Antibody Fv replacements at the surface of a DUF1330 domain-containing protein

The binder, an antibody Fv, covered a largely helical surface and an adjoining strand of a DUF1330 domain-containing protein from Actinomycetota, where nonpolar patches lay among charged side chains. All structures and binding effects described here were computed rather than measured.

Target sequence: MLNLLRFAEGGRESYRRYSRAVAETFLPRHGGEVLYAGEGAAALVAEEGQEWDAVLLVRYPSREAFLGMVADPEYREVAEWRTVALTEAVLQPTRPWGRPAPAEGADRA

Starting Fv: VH: EVQLQESGAELVRPGTSVKMSCKAAGYTFIESFIGWVKQRPGHGLEWIGDILPYGGATNYNEKFKGKATLTADTSSSTAYMQLSSLTSEDSALYYCARGRILRPKVFDYWGQGTLVTVSA VL: DIVMTQSPASLSASVGETVTITCRASENIGNLLTWYQQKQGKSPQLLVYNAAKLFEGVPSRFSGSGSGTQFSLKINSLQPEDFGSYYCQHSSVKGATFGTGTKLEIK

Modelled complex:
């Protein structure tokens, strides 16, 4: 699952709290794993509106695993932290391109 | 195209129950929330609750706990709402609507509404 | 509970005019504000979410603005199909509250 994020005013702190809970509790519980997380820099090549404050790549074993997390009552207690943190977000499911040359442990959502 | 088809109008007596349906088409039913909204003339819109058909998790407006029961049947792509112990205050138009997966109460597509009339 | 208050309650305007509808929240809700249009005899339709994001297929003459406790929906150059009722909504994961509504009528 590719995440492209744009933060609201003060949203980085709220998102950090959310992402810690997700990484420590909910991803392990539902079989997910953060493969990459990074702060966005100025875009080198982009169309209008294609700049993002942060980029994450999170692997879930299935779409049902992601839905299981969304349905988890304890996850819903922290989900508000994500909601208030962001002005825009993209959640893009992906499927790996076959067997690329020598990628080790690289994964995609 | 996303479509939510609700069941037909109901004329019922006080103290009874009614169960209405919302059949979804044009998207993957288990991947979005279904919310329910009450509309009475002069009272605007009230959120009743929502359900995620995957797993059946529900969230209710406190005002409607004990009044409304939300269920979903994933095999038929249909969500249901049952209203119990009906009174004249329950006479209203009831909508189902699709909620966004991470903003479940932002309703992007709506059913046509089910009119419930509670009459002695 | 958060109370959402719209003003005006009703508004008369002519085709081609520009109108602004306001929505006030009883507490700071950030940008968690949604606008719906309901034409007479029809179900509501999503117009704007996250205060200013236009839903797919909604004409660009609609625009939302605001944050915190004060929000506006602006309709430029009214068309005949724009007459009806407008509702704001605050929502979070735990609940949702609709505004009191604004009826937009042909003058």

Residues were numbered sequentially along each chain, not by an antibody convention. Each mutant was made from the best design so far, termed the parent sequence.

1. Heavy-chain R103Y replaced a CDR-H3 arginine that rested against target Thr83. Computationally, the mutant bound comparably to the parent sequence and was not retained. Tyr103 only grazed target Arg82 and Ala89, while heavy-chain Leu102 gained contact with target Val70 and Tyr75, possibly offsetting the loss.

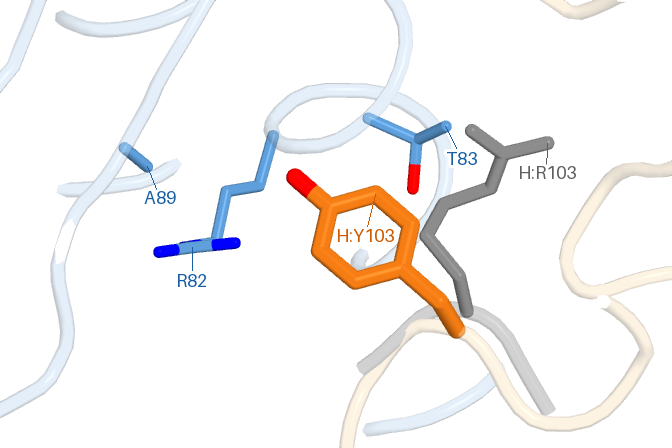
Heavy-chain R103Y is shown with target Arg82, Thr83 and Ala89, with the old side chain gray, the new one orange and target residues blue. Only one of the repeated predictions is pictured each time, with dashes for its possible hydrogen bonds; the discussion ignores those that don't recur across predictions.

2. Heavy-chain Y54S removed a CDR-H2 ring that lay across target Glu64, Leu67 and Gly68. Following this replacement, predicted binding was far weaker than that of the parent sequence. No reliable binding mode emerged; serine was probably too small to cover this stretch of helix.

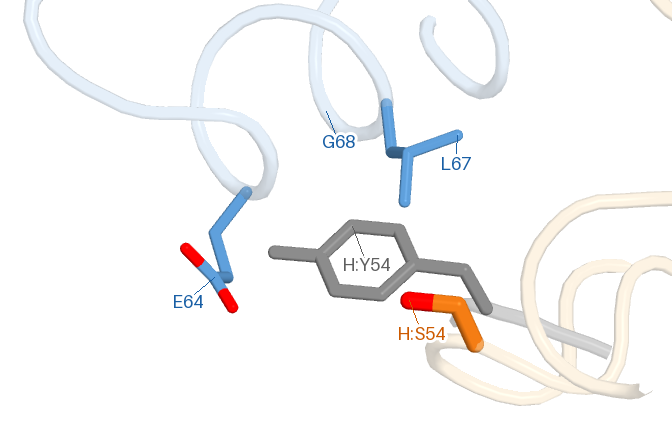
Heavy-chain Y54S is shown with target Glu64, Leu67 and Gly68.

3. Heavy-chain Y54F/I101P altered the same tyrosine and a CDR-H3 isoleucine that touched target Val70. Judged against the parent sequence, the pair greatly diminished predicted binding. The complex could not be modelled with confidence. Proline may have distorted the loop, although this mutant did not separate the two effects.

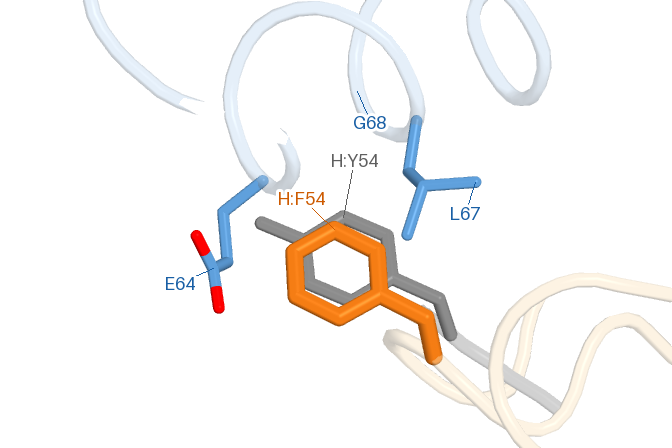
Heavy-chain Y54F is shown beside target Glu64, Leu67 and Gly68.

4. Light-chain N31S shortened a CDR-L1 residue that only brushed target Leu86 and Thr87. It appeared inconsequential for computed binding, and the parent sequence stood. Serine made no persistent target contact, suggesting that the asparagine had contributed little.

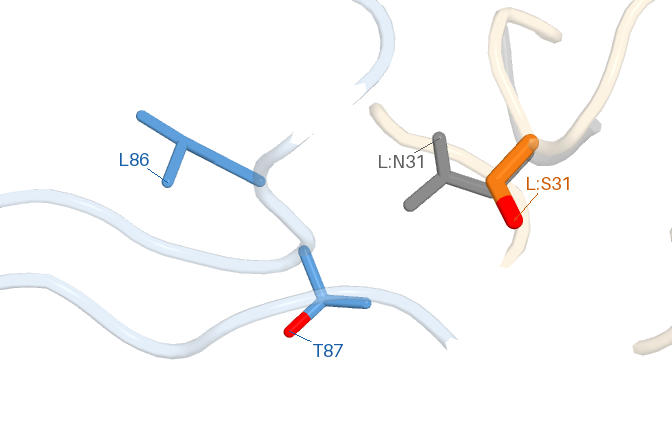
Light-chain N31S is shown with target Leu86 and Thr87.

5. Heavy-chain L52F/L102F enlarged two leucines, the first touching target Ala71 and the second target Arg82 and Leu91. Computationally, this mutant bound about as well as the parent sequence and was set aside. Phe52 additionally reached target Leu67 and Val70, and Phe102 added a backbone hydrogen bond to target Thr83. Light-chain Leu32 lost contact with that threonine, so gains and losses may have cancelled.

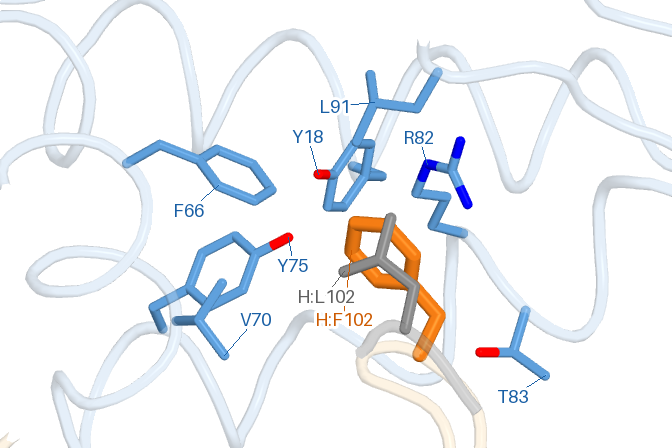
Heavy-chain L102F is shown among target residues including Arg82, Thr83 and Leu91.

6. Heavy-chain E31D/L52V shortened both a glutamate salt-bridged to target Arg63 and the leucine beside target Ala71. Following these replacements, the target was predicted to be bound far less well than by the parent sequence. No dependable pose was obtained. Either shorter side chain may have failed to reach its partner.

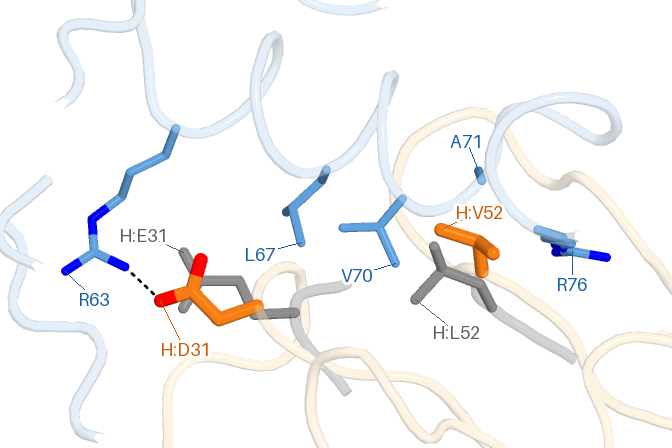
Heavy-chain E31D/L52V is shown with target residues including Arg63 and Ala71.

7. Heavy-chain F33L/light-chain V93P changed a phenylalanine touching target Val70 and a valine that contacted target Ala79 and formed a backbone hydrogen bond to target Glu80. Relative to the parent sequence, the pair diminished predicted binding. Placement on the target became uncertain. Loss of the aromatic ring or proline's lack of a backbone NH could have been responsible.

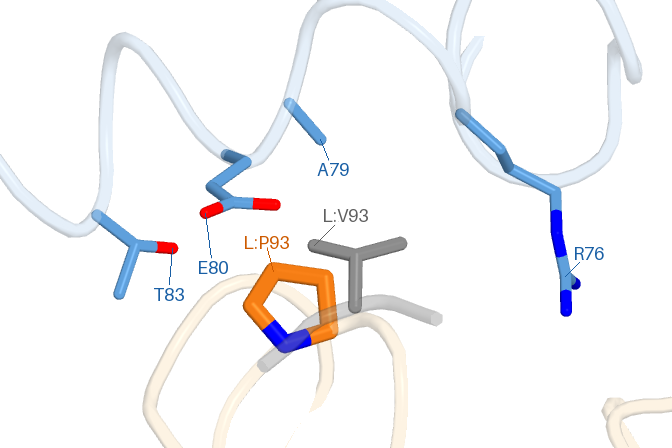
Light-chain V93P is shown with target Arg76, Ala79, Glu80 and Thr83.

8. Heavy-chain I101F put an aromatic ring in place of the isoleucine against target Val70. It appeared strongly detrimental to computed binding, and the parent sequence was kept. No trustworthy pose was available to explain this, but the site may have required isoleucine's compact, branched shape.

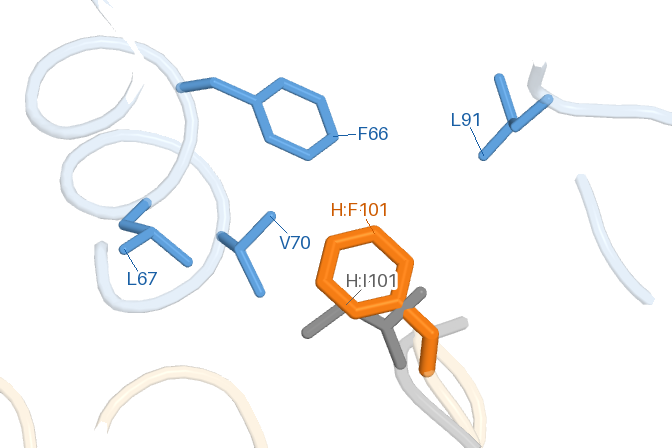
Heavy-chain I101F is shown with target Phe66, Leu67, Val70 and Leu91.

9. Light-chain N31H replaced the asparagine that skimmed target Leu86 and Thr87. Computationally, the mutant bound more favorably than the parent sequence and succeeded it. His31 lay against target Val84 and Thr87 and hydrogen-bonded to the backbone of target Leu86. Its polar ring probably bridged a gap that asparagine and serine left open.

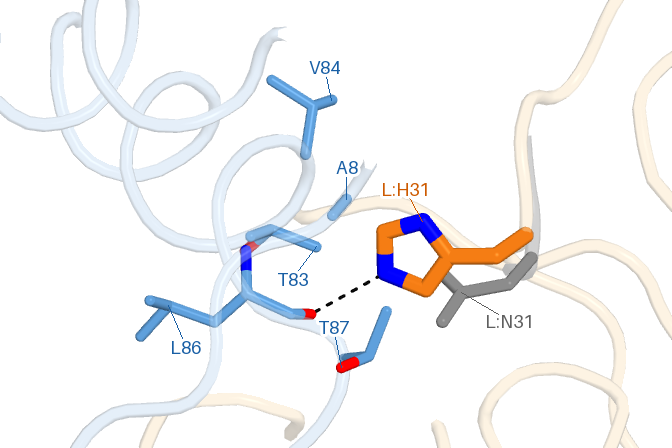
Light-chain N31H is shown with target residues including Val84, Leu86 and Thr87.

10. Heavy-chain L52F, now alone, replaced a leucine that touched target Val70 and Ala71 in this background. Following the replacement, predicted binding improved, and the mutant became the parent sequence. Phe52 kept both contacts and added target Leu67, plausibly burying more nonpolar surface. In mutant 5, heavy-chain L102F or the different background may have masked this benefit.

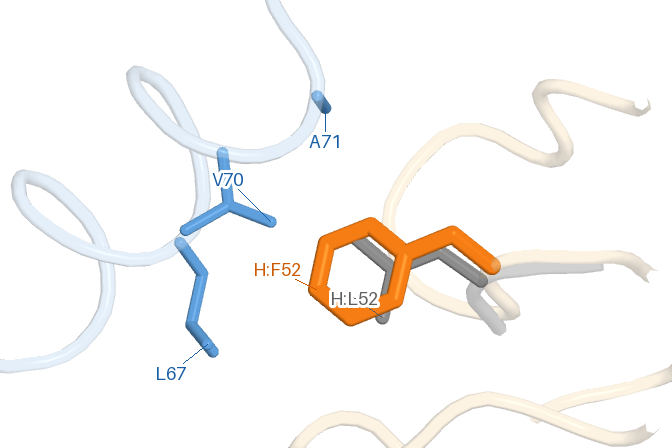
Heavy-chain L52F is shown with target Leu67, Val70 and Ala71.

11. Heavy-chain Y54F removed only the hydroxyl from the ring covering target Glu64, Leu67 and Gly68. Judged against the parent sequence, it left predicted binding essentially unchanged and was not adopted. Phe54 preserved those contacts, suggesting that the hydroxyl was dispensable and that heavy-chain I101P was the likelier liability in mutant 3.

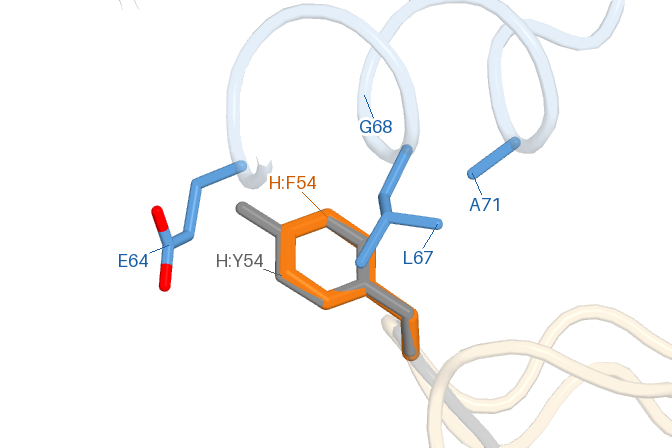
Heavy-chain Y54F is shown with target Glu64, Leu67, Gly68 and Ala71.

12. Heavy-chain Y54R exchanged that ring, still over target Glu64, Leu67 and Gly68, for a flexible cation. It appeared detrimental to computed binding relative to the parent sequence. Arg54 touched target Leu67 and hydrogen-bonded to the backbone of target Glu64, but formed no salt bridge and lost target Gly68. A flat ring probably fitted better over the surface that glycine left exposed.

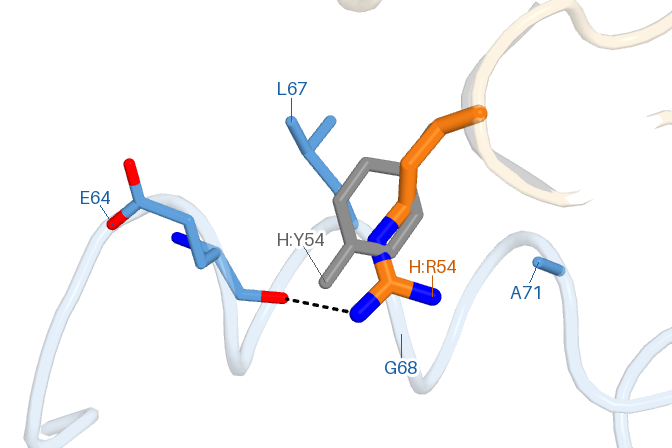
Heavy-chain Y54R is shown with target Glu64, Leu67, Gly68 and Ala71.

13. Heavy-chain Y54F/light-chain S92I changed the same helix-covering tyrosine and a CDR-L3 serine in marginal contact with target Glu80. Computationally, the mutant bound much like the parent sequence, which remained in place. Phe54 again kept the ring's contacts, and Ile92 settled against target Glu80, where a nonpolar side chain presumably had little to gain.

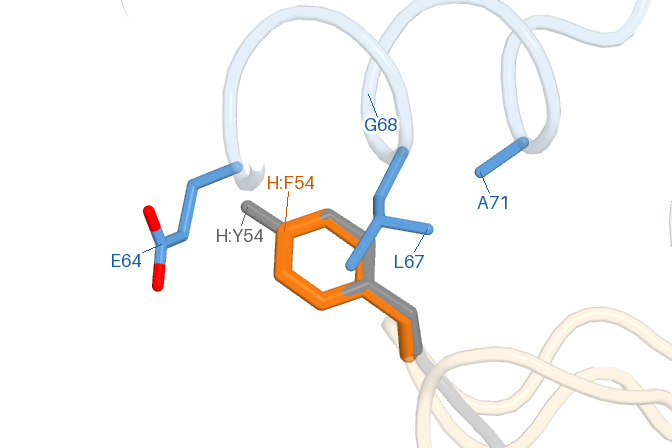
Heavy-chain Y54F in this double mutant is shown with target Glu64, Leu67, Gly68 and Ala71.

14. Heavy-chain K105L/light-chain V93D replaced a lysine without stable target contact and the valine that touched target Ala79 and Glu80 and bonded through its backbone to the latter. Following these replacements, the target was predicted to be bound better than by the parent sequence, and both were carried forward. Asp93 kept that bond and added a backbone hydrogen bond to target Arg76 and a hydrogen bond to target Thr83. Leu105 scarcely reached target Arg76, but that arginine gained a salt bridge with heavy-chain Asp50 and contacts with heavy-chain Asn59 and Pro104. This network probably outweighed repulsion between light-chain Asp93 and target Glu80, although neither replacement could be credited alone.

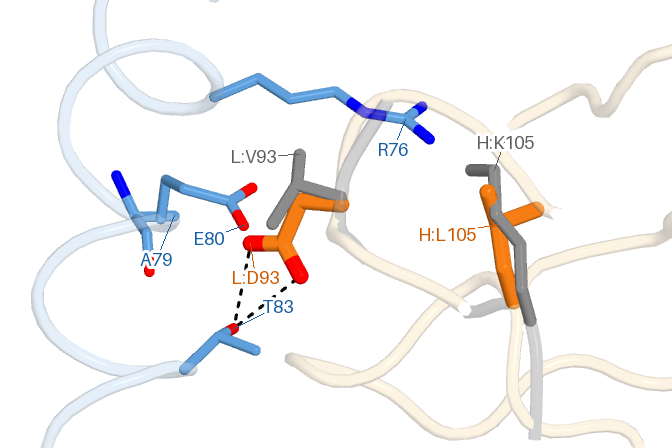
Light-chain V93D and heavy-chain K105L are shown with target Arg76, Ala79, Glu80 and Thr83.

15. Light-chain S92D replaced the serine at the edge of target Glu80. Judged against the parent sequence, it diminished predicted binding and was discarded. Asp92 pressed against that glutamate without the hydrogen bonds made by light-chain Asp93, so the repulsion probably went uncompensated.

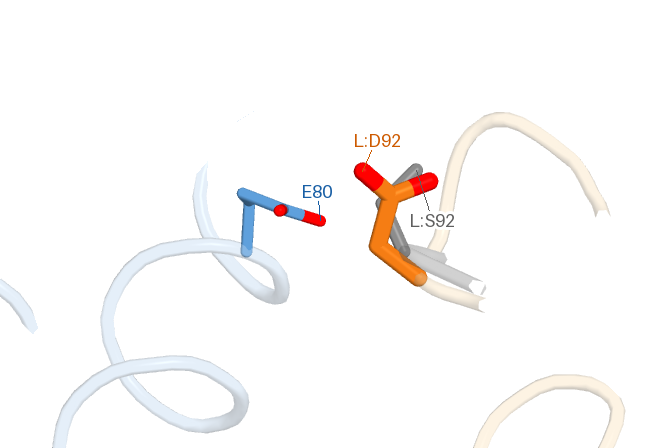
Light-chain S92D is shown with target Glu80.

The best design was mutant 14, which carried heavy-chain L52F/K105L and light-chain N31H/V93D. It was predicted to bind far better than the starting Fv, with a confidently modelled interface.

Final Fv: VH: EVQLQESGAELVRPGTSVKMSCKAAGYTFIESFIGWVKQRPGHGLEWIGDIFPYGGATNYNEKFKGKATLTADTSSSTAYMQLSSLTSEDSALYYCARGRILRPLVFDYWGQGTLVTVSA VL: DIVMTQSPASLSASVGETVTITCRASENIGHLLTWYQQKQGKSPQLLVYNAAKLFEGVPSRFSGSGSGTQFSLKINSLQPEDFGSYYCQHSSDKGATFGTGTKLEIK

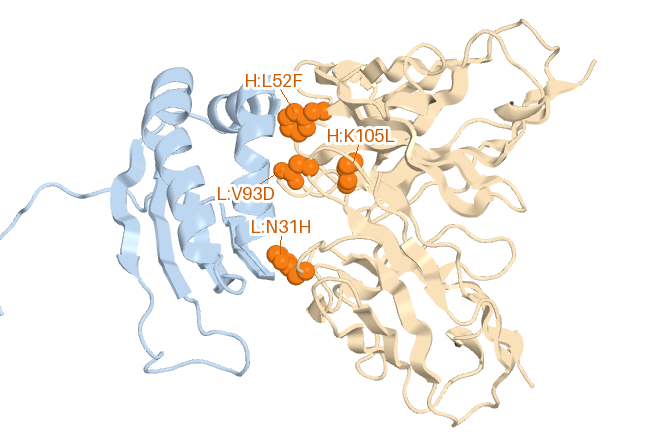
The final complex is shown with the target pale blue, the binder pale orange and the side chains that differ from the start as orange spheres.

Overall, the predictions favored nonpolar coverage of the target helix around Leu67, Val70 and Ala71, with heavy-chain Phe52, an aromatic ring at heavy-chain position 54, and heavy-chain Phe33 and Ile101 left intact. They favored hydrogen-bonding residues elsewhere: light-chain His31 against the target backbone, and light-chain Asp93 in combination with heavy-chain Leu105. Modelled salt bridges joined heavy-chain Glu31 and Asp50 to target Arg63 and Arg76, and light-chain Lys53 and Lys94 to target Glu88 and Glu77, respectively. The predictions disfavored serine or arginine at heavy-chain position 54, phenylalanine at heavy-chain position 101 and aspartate at light-chain position 92. On the weaker evidence of paired replacements, they also argued against shortening heavy-chain residues 31, 33 and 52, or placing proline at heavy-chain position 101 or light-chain position 93.